User: The target is the regulatory protein RecX from Synergistota, possibly just one domain: MWRRPDAPDRPAAGDRAERFDRYLQVLFARGVWTRAQIVRKLTAKGASGDEAEALAGRWQQGGFIDDAAYALLFVDGHPGWGVRRLRDELRRRGVSEAVIGEALEELDEERAALSTAREWLESGVERRKVEDRLLRRGFSPSAVRRALAAFAGDDL
The starting design is an 88-residue minibinder: MELSDEELLREGMRAVEEYTEMLKEDPESISLSELIDIMQYLNQLKQEVKERVGGDEEHKKERKSFRKAYISFFPVVLKFFRKKVKKQ

Backbone model:
């Protein structure tokens, strides 16, 4: 019959878990993290895979780990990136495709492309060069073309 | 009985704003156990808002405002842990 880890005769396991909990509090002082980032940092500090998943699960259940909140904060913090780059970076950080899709749901990529390119267009940078820069930032070709059409004066 | 959709959104905004202010002004007055209770309550409100009004066009503006406030609470929790870590 399985018992919870806080049973009386497990001092080494209890002491070890307390050290990881203190480390997690240090991590929370430094930033907001995905579940996958937390698991990776715990294993780098010597937690087993099972220990890392259990610890991350407890703190997630407590609300301190939330990949949906992370993704929204990430998108808000990168207004100059297009959907492709945002998705790729969130995926690399371990955010699921469903959560990524939700975070990008209301992003106006055309408006973001326009805002990102404004300084270049107003300074006289060649339109094709601005287009290349936007594509490298992960904006879709259709969003780039529609954003740049606003400066060409043929929206009407 | 139970809160209406409008009352749920209003309660969600009230709670996030109140706890955000509390953590910003006096994080030392909050124990870790109390912060856990706060986080669990806010997470419950977020889930309930998503379930009841997640696609509701009538409340879209209020839902987005709450969602933005909720995610902005996470950086504020850093303040609590910075104080807690420094005391050690």
């Amino acid at each position: 019959m399985w018992r919870r880890p806080d049973a009386p005769d497990r001092p080494a396991a209890g002491d070890r878990a307390e050290r990881f909990d203190r480390y997690l509090q240090v991590l929370f002082a430094r930033g907001v993290w995905t579940r996958a980032q937390i698991v990776r940092k715990l294993t780098a500090k010597g937690a087993s895979g099972d220990e890392a998943e259990a610890l991350a699960g407890r703190w997630q259940q407590g609300g301190f780990i939330d990949d949906a909140a992370y993704a929204l904060l990430f998108v808000d913090g990168h207004p100059g990136w297009g959907v492709r780059r945002l998705r790729d970076e969130l995926r690399r950080r371990g955010v699921s495709e469903a959560v990524i899709g939700e975070a990008l749901e209301e992003l106006d990529e055309e408006r973001a492309a326009l805002s990102t390119a404004r300084e270049w267009l107003e300074s006289g940078v060649e339109r094709r060069k601005v287009e290349d820069r936007l594509l490298r930032r992960g904006f879709s070709p259709s969003a780039v073309r529609r954003a740049l059409a606003a400066f060409a004066g043929d929206d009407l | 009985m139970e809160l209406s959709d409008e009352e749920l959104l209003r309660e969600g905004m009230r709670a996030v704003e109140e706890y955000t202010e509390m953590l910003k002004e006096d994080p030392e007055s909050i124990s870790l156990s109390e912060l856990i209770d706060i986080m669990q309550y806010l997470n419950q409100l977020k889930q309930e808002v998503k379930e009841r009004v997640g696609g509701d066009e009538e409340h879209k503006k209020e839902r987005k405002s709450f969602r933005k406030a909720y995610i902005s609470f996470f950086p504020v929790v850093l303040k609590f842990f910075r104080k807690k870590v420094k005391k050690q």
How does it sit?

Expert: Every structure and binding effect here comes from computation, not measurement. The binder uses helices 2 and 3. Its L35, I36, M39, V77 and F81 gather around the target's loop residue F64, while its I71 rests on target A69, L72 and L73. Binder K46, K50 and K64 form salt bridges with target D66, E102 and E106, respectively.

User: What's I36Y, with R82K, written I36->Y/R82->K, likely to do to binding?

Expert: Likely enhance it, so this becomes the current lead. In helix 2, binder Y36 keeps isoleucine's contact with target F64, where an aromatic partner may suit. In helix 3, K82 still touches target A29 but loses arginine's hydrogen bond to its backbone. Neither edit can take sole credit.

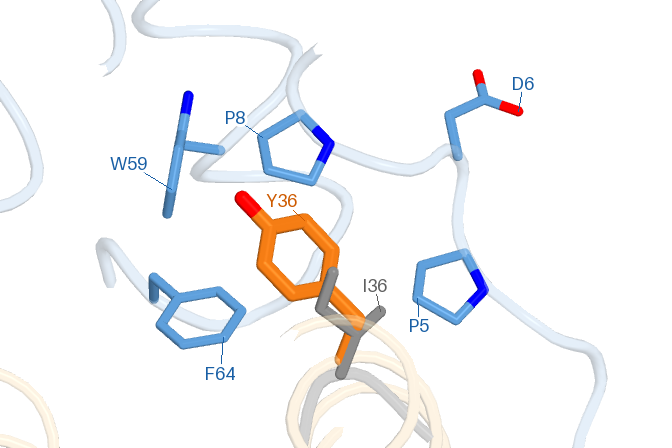
Binder I36->Y near target W59 and F64, with the old side chain gray, the new one orange and target residues blue. Here and below, any dashes link polar atoms that lie close in one sampled model; the text follows the consensus of the predictions, so the two can differ.

User: Would Y41->K/F74->V be considered affinity-maturing?

Expert: No, it erodes predicted affinity. Binder position 41 has no steady contact either way. Binder F74 spans target V32, D66 and A69, whereas valine reaches only L73, perhaps leaving that space underfilled.

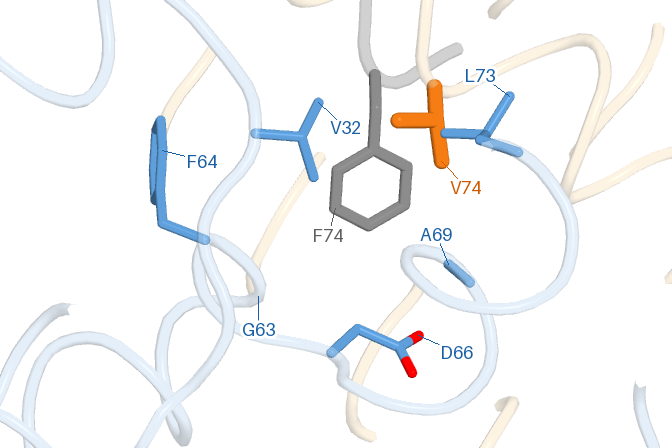
Binder F74->V with target V32, D66, A69 and L73.

User: Can the L78->M variant out-bind the current lead?

Expert: No, it ties in the predictions, and the lead stays. The flexible methionine keeps leucine's contacts with target A29 and G31 and adds R30, to no evident benefit.

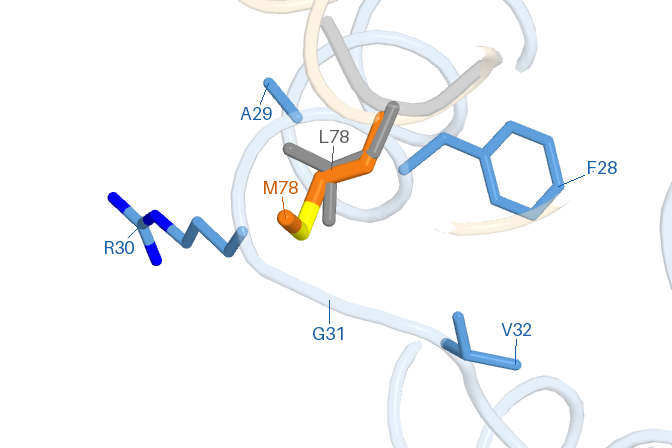
Binder L78->M beside target A29, R30 and G31.

User: Rate N43->Y: helps, hurts, or neutral?

Expert: Hurts, by prediction. Like asparagine, this helix 2 tyrosine touches only target G63. Meanwhile binder L35 leaves target F64, and binder F74 leaves target V32 and D66, so the bulk may disturb nearby packing.

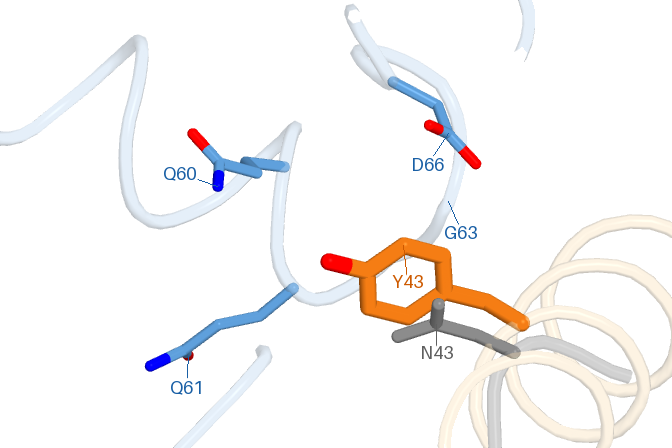
Binder N43->Y near target Q60, Q61, G63 and D66.

User: Up, down, or flat: how does L35->K/R67->K affect binding?

Expert: Sharply down, as modelled. Binder position 67 still touches target L72, but K35 loses leucine's contact with target F64, as does binder V77. A charge in that hydrophobic cluster is the plausible culprit, though it isn't tested alone.

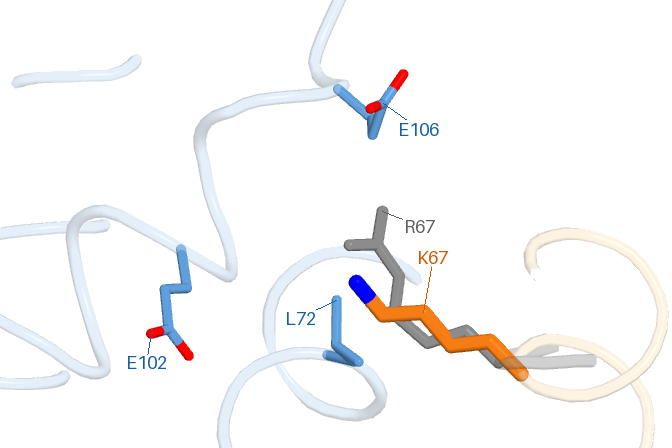
Binder R67->K with target L72, E102 and E106.

User: What's Q40->K/N43->Y/K64->F likely to do to binding?

Expert: Likely nothing. Binder position 40 goes from grazing target Q61 and G62 to a backbone hydrogen bond with G62, and Y43 spreads over target Q60, Q61, G63 and D66. Binder F64 touches target E106 without lysine's salt bridge, and binder L35 and V77 leave target F64. Gains and losses may cancel.

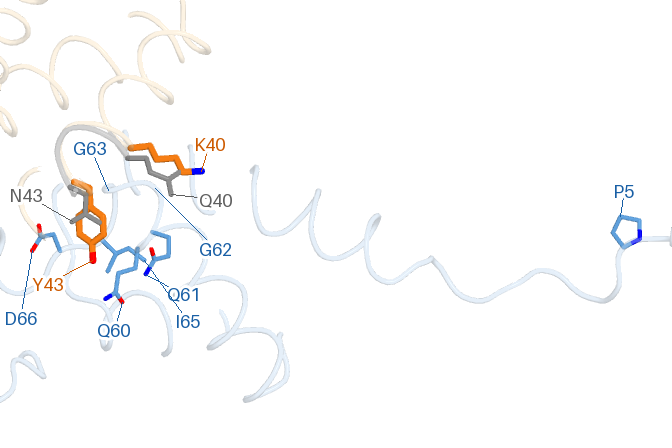
Binder N43->Y/Q40->K along target Q60, Q61, G62, G63 and D66.

User: Would K68->R mature affinity?

Expert: No, computed affinity falls. Where lysine has no steady partner, arginine forms salt bridges with target D76 and E106. But binder K50 and K64 lose theirs, and binder Y70 loses its hydrogen bond to target D66. The new pairing may come at their expense.

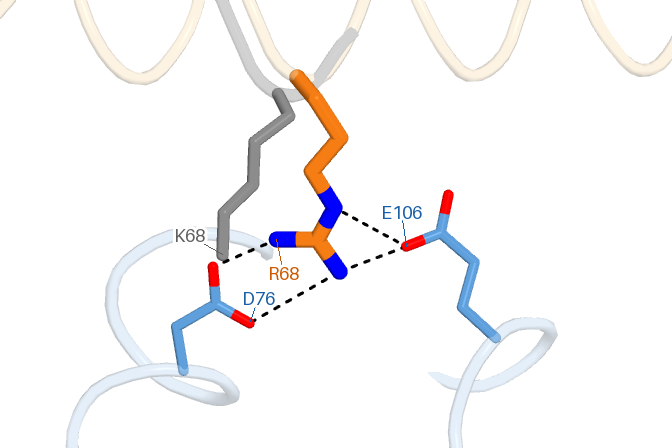
Binder K68->R with target D76 and E106.

User: Can M39->V/Y41->R out-bind the current lead?

Expert: No, it is predicted to fall far short. No reliable bound arrangement emerges, so new contacts can't be read. In the lead, binder M39 lies against target G63 and F64 while Y41 has no steady partner, making the shortened side chain at 39 the likelier suspect.

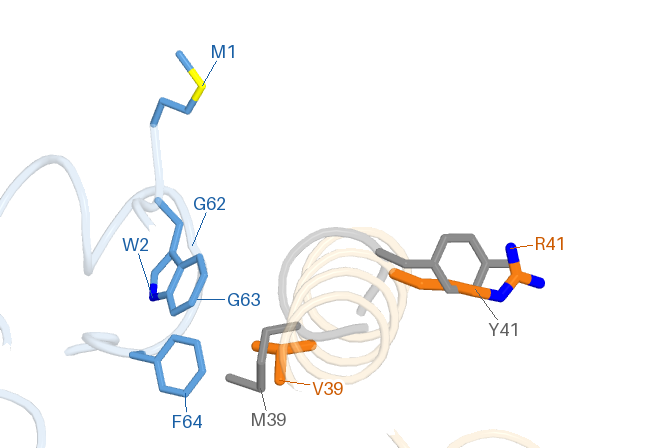
Binder M39->V/Y41->R with target G62, G63 and F64.

User: Does K64->F/L78->M help, hurt, or make no difference?

Expert: It hurts predicted binding badly. Binder F64 gives up the salt bridge to target E106, and M78 keeps target G31 but loses A29. Binder K50 and Y70 also lose their polar links. Since L78->M alone is neutral, the phenylalanine or the combination seems responsible.

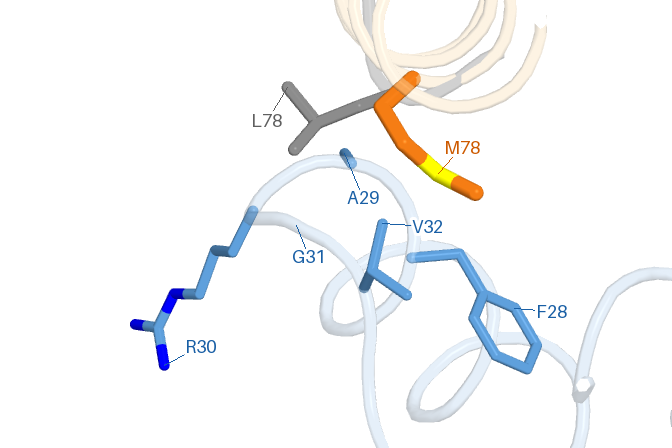
Binder L78->M beside target A29, R30 and G31.

User: Up, down, or flat for D37->E/Y70->H?

Expert: Far down in the predictions. Binder position 37 has no steady contact before or after, and the shorter H70 loses tyrosine's hydrogen bond to target D66. The binder shifts, touching target W2 and R4 while its L35 and V77 leave target F64. Y70 may help hold the orientation.

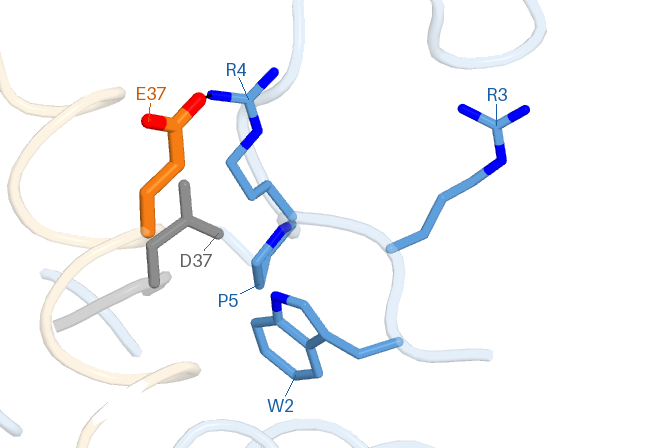
Binder D37->E near target W2, R3, R4 and P5.

User: What's N43->Y/R63->Y/K68->R likely to do to binding?

Expert: Likely enhance it, and all three edits enter the current lead. Binder Y43 extends from target G63 to Q60, Q61 and D66, R68 just brushes target E106, and position 63 has no steady contact either way. N43->Y and K68->R each do worse alone, and the contacts don't settle why this combination works.

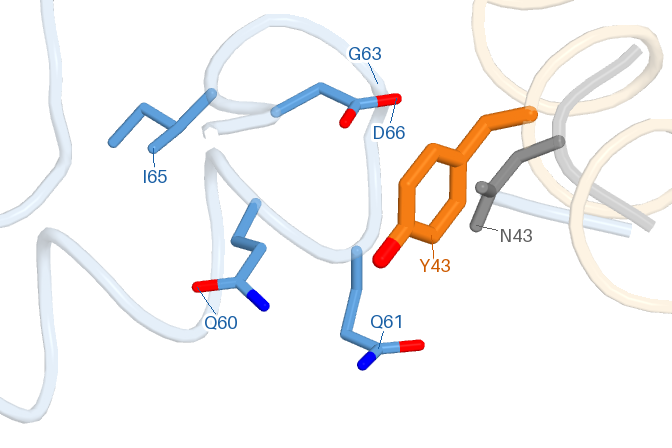
Binder N43->Y with target Q60, Q61, G63 and D66.

User: Would K64->F now count as affinity-maturing?

Expert: Yes, it matures predicted affinity and is carried forward. In this lead, binder K64 touches target E106 without a salt bridge, so there may be less to lose than before. The ring lies against both E105 and E106, probably on their carbon stems, and binder R67 gains a salt bridge to target E105.

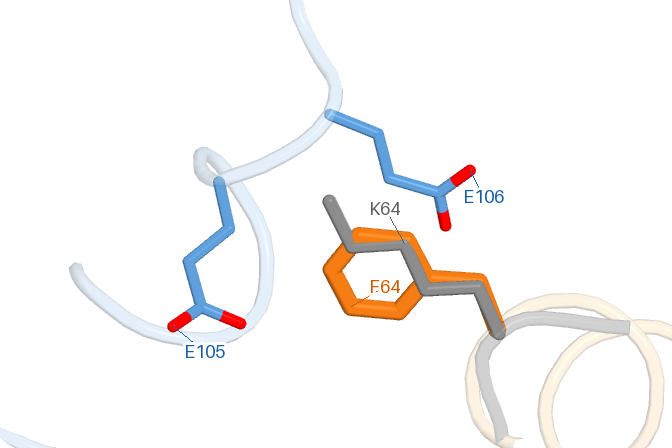
Binder K64->F against target E105 and E106.

User: Can M1->S/L78->M out-bind the current lead?

Expert: Yes, it is predicted to, and it takes over as lead. Binder position 1 makes no steady contact either way, while M78 adds target R30 to G31. Binder L35 regains target F64, and binder Y36 trades a hydrogen bond to target Q25 for one to the R58 backbone. The fit may be better overall, but neither edit is isolated in this background.

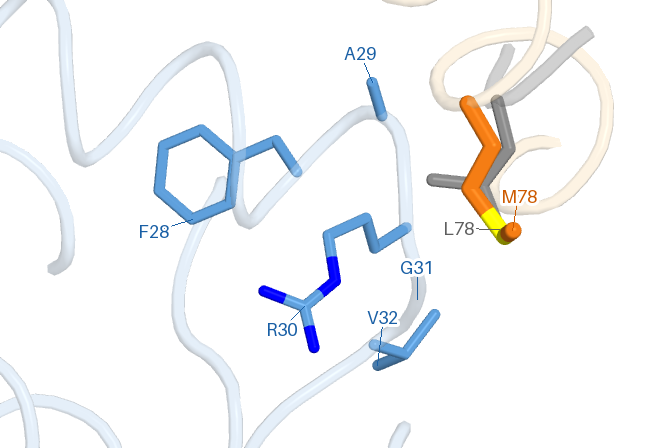
Binder L78->M alongside target A29, R30 and G31.

User: Rate L35->F/K46->S: helps, hurts, or neutral?

Expert: Hurts, as computed. Binder F35 keeps the contact with target F64, but short, uncharged S46 cannot replace lysine's salt bridge to target D66. Binder Y70 loses its bond to that aspartate too, so weaker anchoring there is a plausible cause.

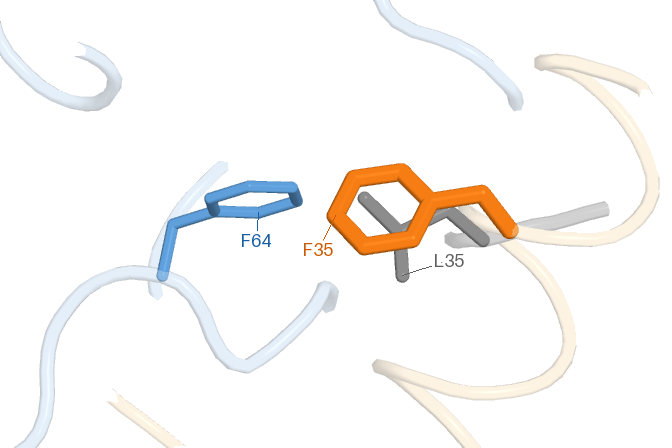
Binder L35->F next to target F64.

User: Is binding up, down, or flat with R67->T/F81->Q?

Expert: Down, by prediction. Binder T67 only grazes target L72, losing arginine's hydrogen bond to the target's E102 backbone and its salt bridge to E106. Polar Q81 keeps target F28 and A29 but loses Q25 and F64. Either loss could matter.

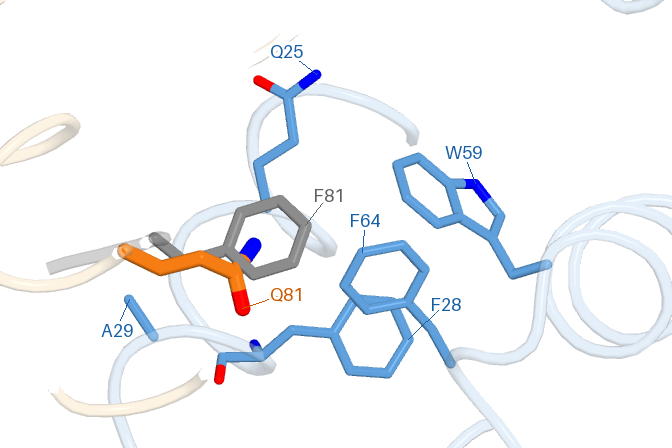
Binder F81->Q with target Q25, F28, A29 and F64.

User: What's K50->F/F74->H likely to do to binding?

Expert: Likely diminish it greatly. Binder F50 swaps the salt bridge to target E102 for contact with L72. The more polar H74 keeps target L73 but loses V32 and A69. As with valine, this suggests the site prefers a large hydrophobic ring, though neither replacement is tested alone.

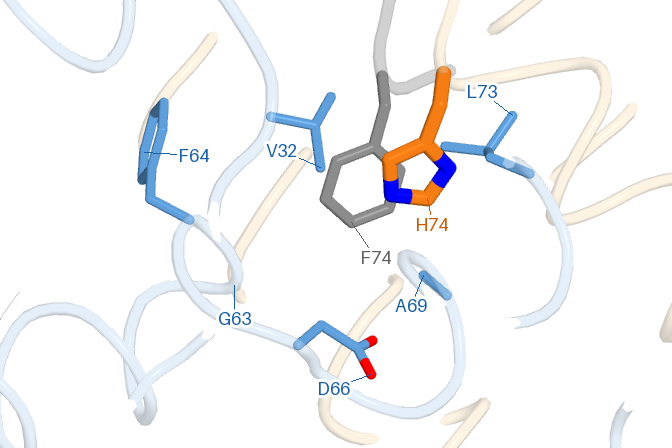
Binder F74->H with target V32, A69 and L73.

User: Which design comes out best overall?

Expert: The one carrying M1->S/I36->Y/N43->Y/R63->Y/K64->F/K68->R/L78->M/R82->K. Its predicted binding is far better than the start's, and its modelled interface is confident.
Its sequence is: SELSDEELLREGMRAVEEYTEMLKEDPESISLSELYDIMQYLYQLKQEVKERVGGDEEHKKEYFSFRRAYISFFPVVMKFFKKKVKKQ

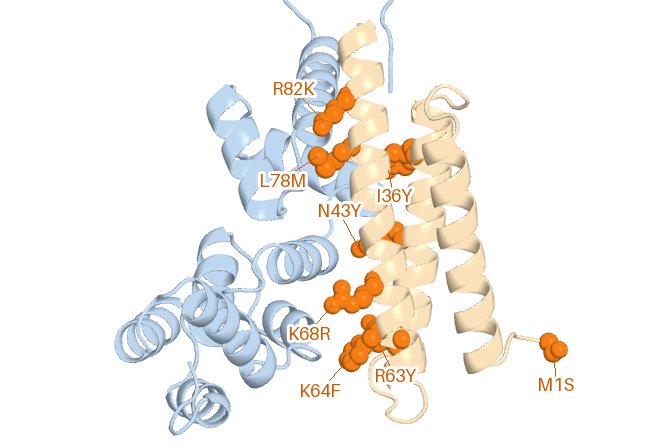
The whole final complex, with the target pale blue, the binder pale orange and side chains that differ from the start as orange spheres.

User: So what does this target want from a binder?

Expert: The predictions favor hydrophobic cover for target F64, supplied by binder L35, Y36, M39, V77 and F81. Beside it, binder I71 and F74 cover the patch around target A69 and L73, and M78 lies along target R30 and G31.

The target's acidic residues appear to want long, positive or hydrogen-bonding partners: binder K46 and Y70 for D66, K50 for E102, R67 for E106, and R68 for D76 and E106. Aromatic rings at binder 43 and 64, like arginine at 68, are favored only in the right company.

The predictions argue against a charge at binder 35, smaller or more polar residues at 39, 74 and 81, and removing the partners of target D66 and E102, although that evidence comes from paired edits. They also favor judging the whole interface, since a new contact can coincide with losses elsewhere.